Student: How does a nanobody grip a site where an exposed strand and greasy side chains lie among lysines and acidic residues? The target is the molybdopterin synthase catalytic subunit from a Gammaproteobacteria bacterium.

Target sequence: MIKLSKNPFNPYQELAKWTKIQENGKYGACCNFIGTMRDFNLSDNVTHMSLQHYDKMTIKQLENITKICQDKFKIIDSLMIHRIGDIEPNDTIVLIATISAHRDEAFKSCRFLIEELKHKATFWKQETLKNTQKRWVLGN

Starting nanobody: QVQLVESGGGLVQPGRSLRLSCAASGYDFDFLAMAWYRQAPGKQRELVASIFGEDITDYADSVKGRFTISRDNGKNTVYLQMNSLKPEDTAVYYCNVQGTRYWGQGTQVTVSS

Predicted complex (target, then binder):
């Protein structure tokens, strides 16, 4: 499942809603990653981040990453929620979650999704801030 | 339990319009990546349109300029406006949570004179 949200979201509430639909003892492991905006960089404070744009190429990339993950690892489901718009310190930027029968598949698939998102999703490369801030680019 | 229910299919003449709806329930579908697929007799299921976030859309080349996907996040509903219908648009249309196993049962669209 893939969401792109303009609104702040609570990653723990999202996890609870998503795991509820997975019920019936079909999974034995859930692995998740939560990325948040920090309030600092090298020598300056960071007060805002703006993710202004993503495009249909970004949708296609996220869908493809998810499909490859499902083909490569035996997972039951995955969740990816990414925040866009104006982001403040402590806001959740990204939630990734995977569920599988066994822990190894959960760890490997969750790691795979965050690494692929970091390196292949075009909206990571198109972030524009008012300042020249490169430290709060997710995954760096 | 995730449920997707398509509606709005029917028999129409070429050049007419239909509006399909996908009512979703059992989860929070706000900003979720959603898609319409179709399957014609003897053909593989094909992606028709997708919507991601609020308004990021993509379309199959065969429907560009004729079909419009939209959503109402507050109502957990996805729409497919189908204009200038052609006989080749005849298919069962399915709603899908894009990239997942969650499918609707489908709604039949038949375009014939």
């Amino acid at each position: 499942m893939i969401k792109l949200s303009k609104n702040p979201f609570n990653p723990y509430q999202e996890l609870a809603k998503w795991t509820k639909i997975q019920e019936n003892g079909k999974y034995g492991a859930c692995c998740n990653f939560i990325g948040t905006m920090r309030d600092f960089n090298l020598s300056d404070n960071v007060t805002h981040m703006s993710l202004q744009h993503y495009d249909k190429m970004t949708i296609k990339q996220l869908e493809n990453i998810t499909k490859i993950c499902q083909d490569k690892f035996k997972i039951i489901d995955s969740l990816m929620i990414h925040r866009i718009g104006d982001i403040e310190p402590n806001d959740t930027i990204v939630l990734i979650a995977t569920i599988s029968a066994h822990r190894d598949e959960a760890f490997k698939s969750c790691r795979f999704l965050i690494e692929e998102l970091k390196h292949k999703a075009t909206f990571w490369k198109q972030e524009t801030l008012k300042n020249t801030q490169k430290r709060w680019v997710l995954g760096n | 339990q995730v449920q997707l229910v398509e509606s709005g299919g029917g028999l129409v003449q070429p050049g007419r319009s239909l509006r399909l709806s996908c009512a979703a329930s059992g989860y929070d579908f706000d900003f979720l990546a959603m898609a319409w697929y179709r399957q014609a007799p003897g053909k593989q299921r094909e992606l028709v349109a997708s919507i991601f976030g609020e308004d990021i859309t993509d379309y199959a080349d065969s429907v560009k300029g004729r079909f419009t996907i939209s959503r109402d996040n507050g109502k957990n509903t996805v729409y497919l406006q189908m204009n200038s219908l052609k006989p080749e648009d005849t298919a069962v249309y399915y709603c899908n949570v894009q990239g997942t196993r969650y499918w609707g049962q489908g709604t039949q669209v038949t375009v014939s004179s």

Tutor: It has to satisfy backbone groups and cover nonpolar surface without burying unpaired charges. Every structure here is computed, and every effect on binding comes from a calculated score rather than a measurement. Numbering runs sequentially along each chain, with no antibody scheme.

Student: What does D28T+F31E+A33V+R101A do, across CDR1 and CDR3?

Tutor: The modelled interaction gets weaker. Binder Thr28 loses the aspartate's salt bridges to target Lys3 and Lys17, although Glu31 makes its own to Lys3. Binder Val33 lacks the backbone hydrogen bond to target Ile2, and Ala101 drops the bond to target Gln22. No single mutation can be blamed.

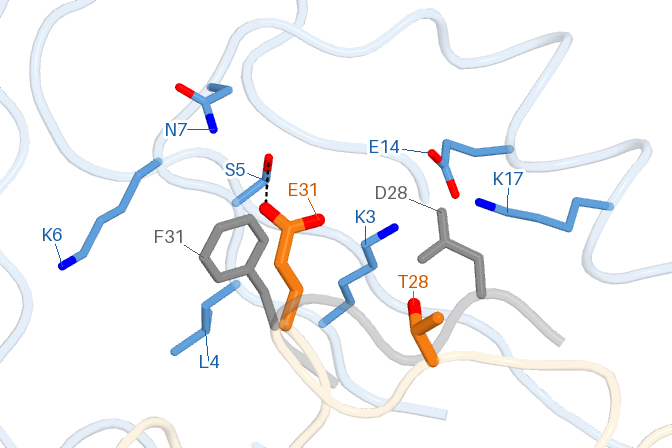
F31E and D28T near target Lys3, Ser5 and Lys17, with old side chains gray, new ones orange and target residues blue. Each close-up shows one of several predicted models, with close polar atoms joined by dashes; some don't hold up in repeat predictions, and the text doesn't count them.

Student: And L32Y+A33E+F52H+D58Q, in CDR1 and CDR2?

Tutor: This design is far inferior by the score. The model cannot place it reliably, so its contacts are unknown. In the parent sequence, Ala33 and Phe52 both touch target Ile2, and Phe52 also reaches Leu4, Ile59 and Leu62. Polar replacements may suit that greasy patch poorly.

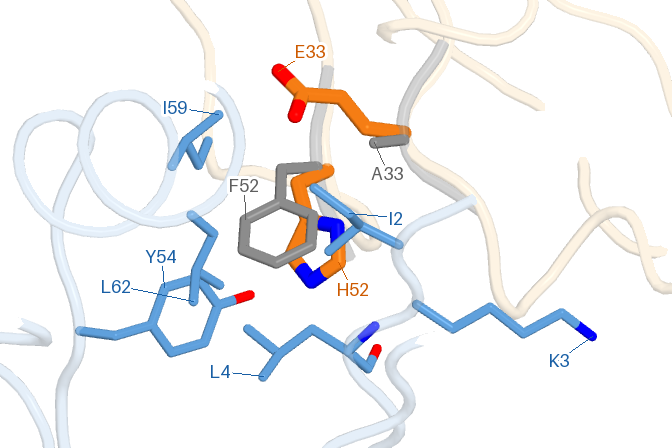
F52H and A33E laid onto the earlier pose, near target Ile2, Leu4 and Ile59.

Student: What about F31G alone, in CDR1?

Tutor: The modelled interface improves, and this becomes the parent sequence. Binder Gly31 keeps the backbone hydrogen bond with target Leu4 while giving up the phenylalanine's contact with Ser5. The contacts don't explain the gain; perhaps glycine lets the loop meet the strand with less strain.

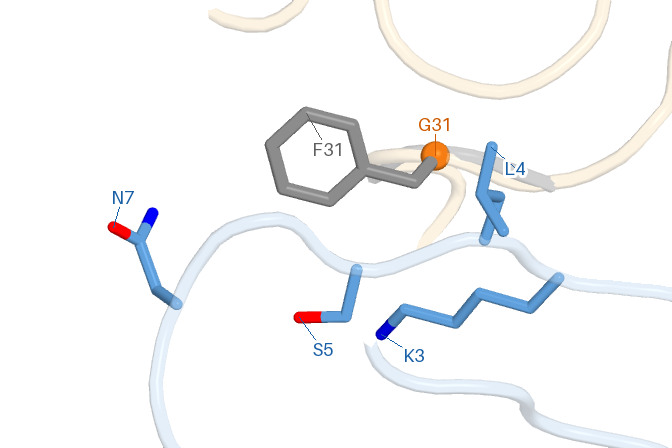
F31G beside target Leu4 and Ser5.

Student: How does L32F fare next door?

Tutor: The predicted effect is negative. Where leucine touches only target Met1, binder Phe32 also reaches Ile2, Lys3, Leu79 and Ile81. However, binder Tyr27 loses target Lys17 and Trp18, and Asp28 loses its salt bridge to Lys3. The ring may gain its contacts at its neighbours' expense.

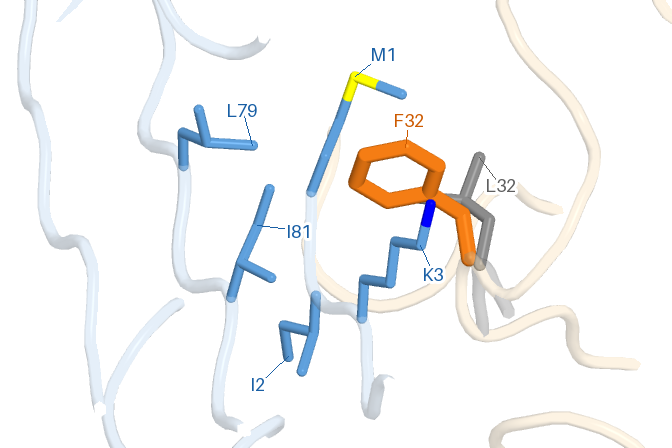
L32F among target Met1, Ile2, Lys3, Leu79 and Ile81.

Student: What happens with D28S+Y102R, in CDR1 and CDR3?

Tutor: The modelled interface deteriorates. Binder Arg102 forms a salt bridge with target Asp77 but lacks the tyrosine's contact with Ile21, while Ser28 gives up the bridges to target Lys3 and Lys17. The new charge pair apparently cannot cover those losses.

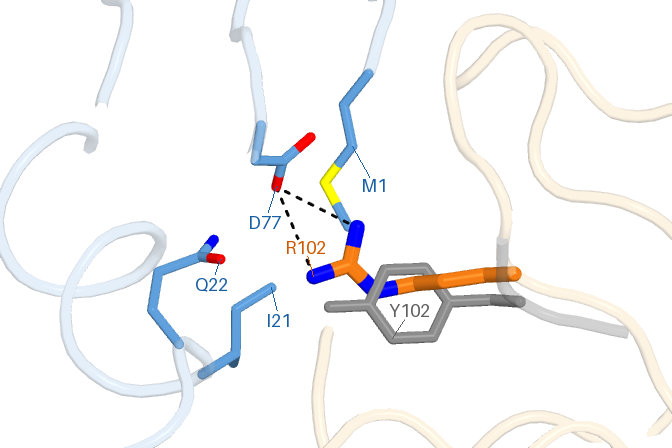
Y102R near target Met1, Ile21 and Asp77.

Student: And L32F+A33I+E54D+T100S, spanning all three loops?

Tutor: The score is about level, so the parent sequence stays. Binder Phe32 spreads over the target's first strand and Leu79, and Ile33 adds target Glu63, but binder Asp28 loses its salt bridges. Binder Ser100 only grazes target Met1, and Asp54, like the glutamate before it, hardly reaches target Lys6.

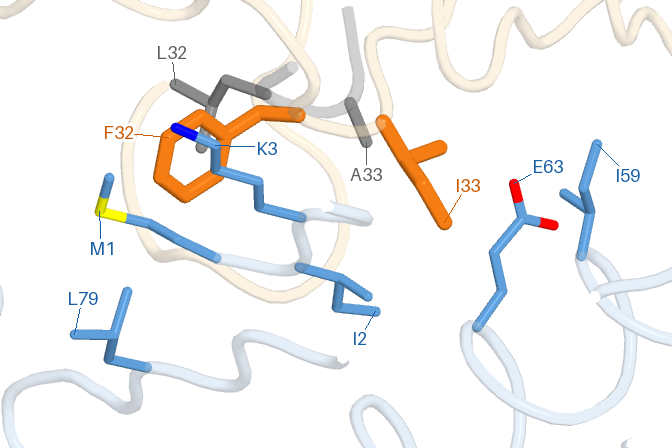
L32F and A33I near target Met1, Ile2, Glu63 and Leu79.

Student: What does L32F+A33L give?

Tutor: The modelled interaction gets stronger, and both mutations join the parent sequence. Binder Leu33 keeps alanine's backbone bond to target Ile2 and extends to Ile59 and Glu63. Phe32 covers target Met1, Ile2, Lys3 and Leu79, though binder Asp28's salt bridges disappear. Since L32F alone is unfavourable, A33L makes the difference here, plausibly by filling space that alanine leaves empty.

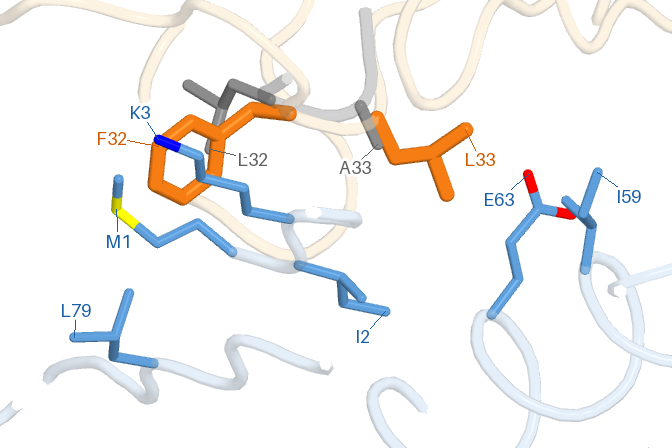
L32F and A33L near target Met1, Ile2, Ile59 and Leu79.

Student: How about G53D+Q98L, in CDR2 and CDR3?

Tutor: The predicted effect is neutral, and the pair is not adopted. Binder Asp53 makes a salt bridge to target Lys6, which glycine cannot offer, and Leu98 rests against target Glu63 as glutamine does.

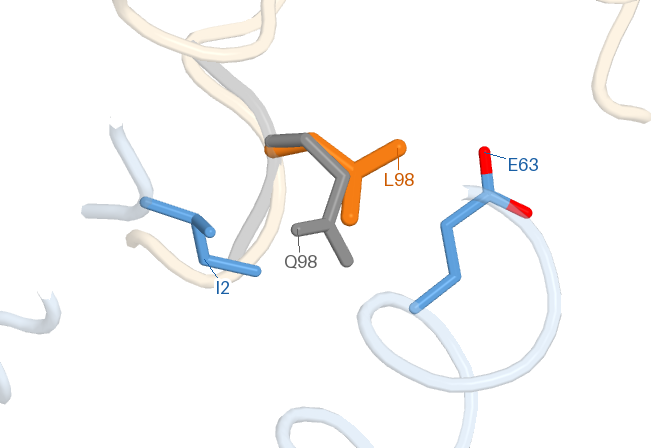
Q98L near target Ile2 and Glu63.

Student: And I56L, in CDR2?

Tutor: The modelled interaction is essentially unchanged, so the parent sequence stands. Either isomer lies against target Ile59, offering similar nonpolar bulk.

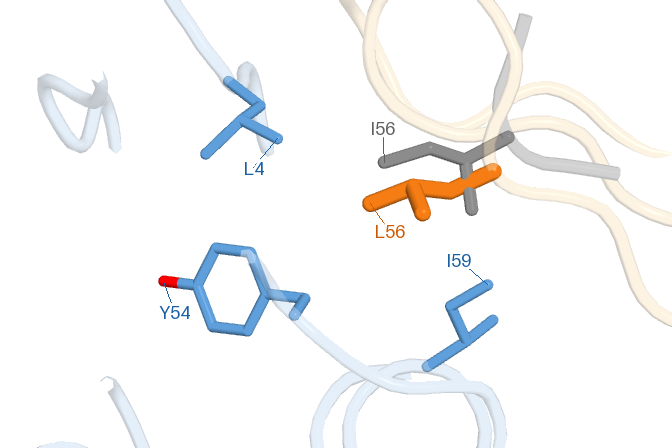
I56L near target Leu4, Tyr54 and Ile59.

Student: What does G53D do by itself?

Tutor: It is inferior by the score. Binder Asp53 and Asp55 both gain salt bridges to target Lys6, so the contacts don't account for this. Removing water from a charge, or losing glycine's flexibility, may cost more than the pairing returns. The comparison with G53D+Q98L suggests that Leu98 offsets the penalty.

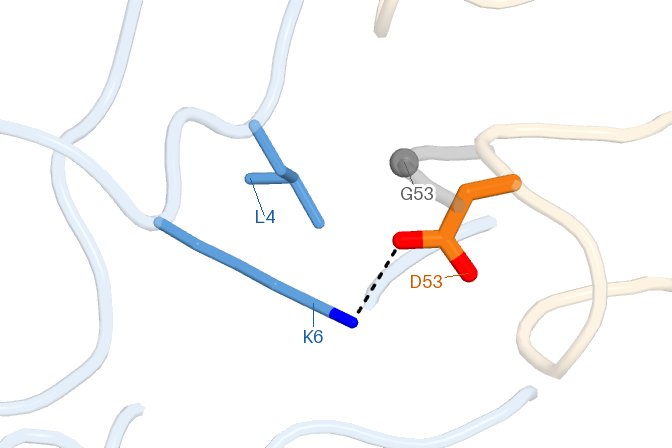
G53D beside target Leu4 and Lys6.

Student: What about I56G?

Tutor: The design is less likely to bind, by the model. Binder Gly56 scarcely reaches target Ile59, and the backbone bond between binder Gly31 and target Leu4 disappears too. A nonpolar side chain here may help seat the neighbouring loop.

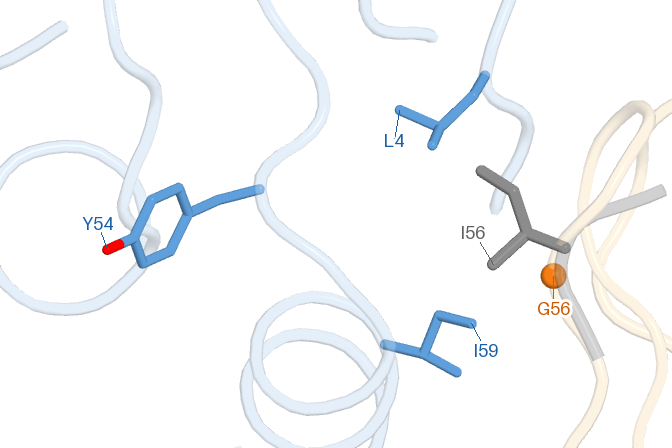
I56G near target Leu4, Tyr54 and Ile59.

Student: And D58S, further along CDR2?

Tutor: The score hardly moves, and the parent sequence keeps aspartate. Binder Ser58 trades a marginal contact with target Lys56 for one with Ile59, while binder Arg101 loses its hydrogen bond to the backbone of target Ile76.

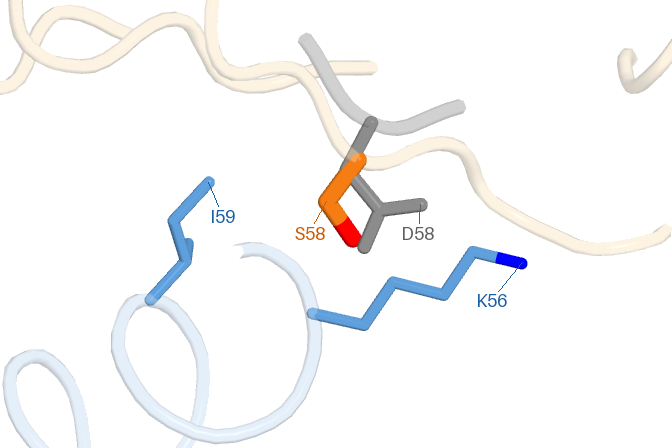
D58S near target Lys56 and Ile59.

Student: What comes of G53D+I56L+Q98L+T100S?

Tutor: The modelled interface improves, and all four enter the parent sequence. Binder Leu56 now lies against target Tyr54, Asp55 and Lys56 as well as Ile59, and Asp53 pairs with target Lys6. Binder Phe52 shifts from target Ile2 and Lys3 to Lys6 and Ile84. Leu98 and Ser100 retain the contacts with target Glu63 and Met1, respectively. The mutations may cooperate to reseat CDR2, but T100S never appears alone, so the credit cannot be divided.

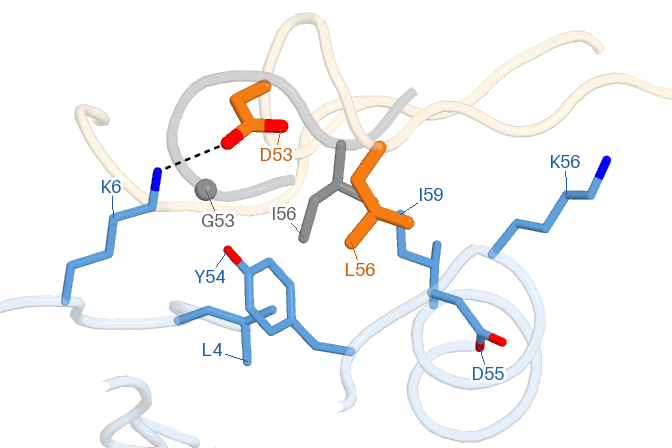
I56L and G53D near target Lys6, Tyr54, Asp55, Lys56 and Ile59.

Student: How does F32D fare, in CDR1?

Tutor: The modelled interaction gets much weaker. Binder Asp32 forms a salt bridge with target Lys3 but abandons Met1, Ile2 and Leu79, and binder Phe29 also loses Met1. Covering this nonpolar surface seems to matter far more than pairing with the lysine.

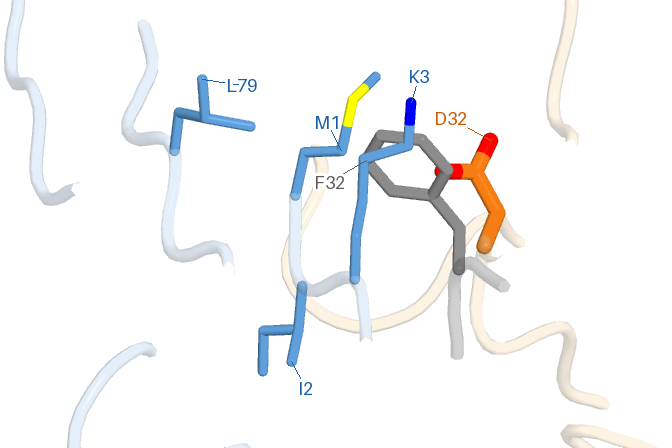
F32D among target Met1, Ile2, Lys3 and Leu79.

Student: And G31E+F52V+L56M+R101N, across the three loops?

Tutor: The predicted effect is negative. Binder Glu31 pairs with target Lys3 but loses the backbone bond to Leu4. Val52 and Met56 both lose target Tyr54, and Asn101 lacks arginine's hydrogen bond to target Gln22. Any of these could contribute.

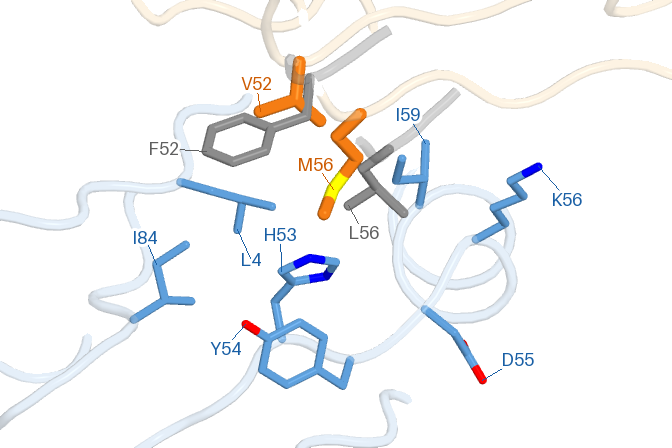
L56M and F52V near target Leu4, Tyr54, Ile59 and Ile84.

Student: What about F32Y+S50P, in CDR1 and CDR2?

Tutor: It roughly ties with the parent sequence, which is retained. Binder Tyr32 touches the same target residues as phenylalanine, suggesting room for a hydroxyl. Pro50 sits more firmly than serine against target Ile59, while binder Tyr27 loses target Lys17 and Trp18.

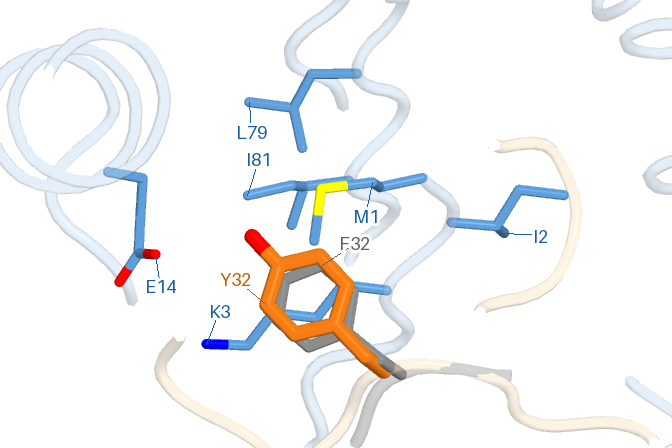
F32Y among target Met1, Ile2, Lys3 and Leu79.

Student: And F29G+V97F, in CDR1 and CDR3?

Tutor: The modelled interface deteriorates. Binder Gly29 loses target Met1, which Phe97 touches just as valine does. Further away, binder Phe52 loses target Lys6 and Ile84, hinting that moving bulk between these loops shifts the whole pose.

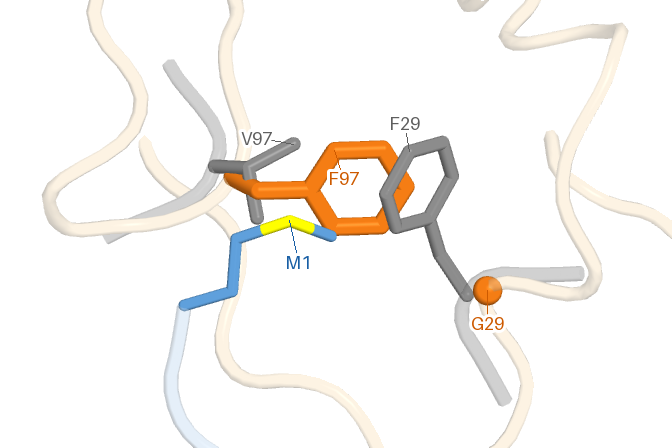
V97F and F29G around target Met1.

Student: Which design is best overall?

Tutor: The one carrying F31G+L32F+A33L+G53D+I56L+Q98L+T100S. It is far superior to the start by the score, and its interface is predicted with confidence.

Final sequence: QVQLVESGGGLVQPGRSLRLSCAASGYDFDGFLMAWYRQAPGKQRELVASIFDEDLTDYADSVKGRFTISRDNGKNTVYLQMNSLKPEDTAVYYCNVLGSRYWGQGTQVTVSS

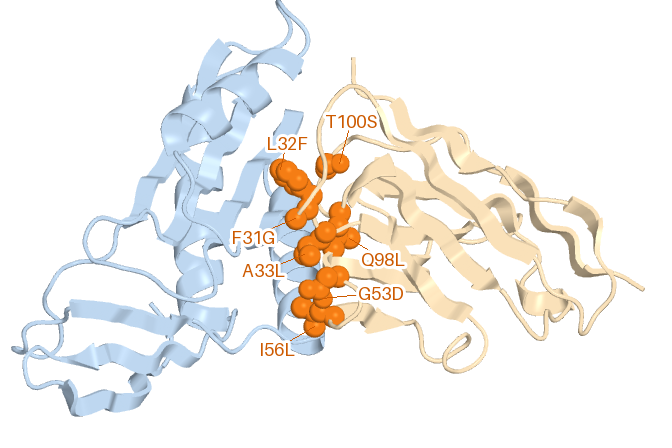
The final complex, with the target pale blue, the binder pale orange and side chains that differ from the start as orange spheres.

Student: So what does this target want from a binder?

Tutor: The predictions favor backbone pairing with its first strand, surrounded by nonpolar side chains. Binder Gly31, Leu33 and Gly99 bond to the backbone of target Leu4, Ile2 and Met1, respectively. In CDR1, the preference is for glycine at 31 and an aromatic ring at 32 together with leucine at 33. Binder Tyr27, Phe29 and Tyr102 add more rings around target Met1.

In CDR2, the best design uses Phe52 and Leu56 to cover the region around target Leu4, Tyr54 and Ile59. Binder Asp53 is favored only in company with other mutations. In CDR3, Arg101 supplies a hydrogen bond to target Gln22, though its contribution is never isolated.

The predictions argue against aspartate at binder position 32, against stripping the side chain from 56, and against trading nonpolar coverage or backbone bonds for a salt bridge.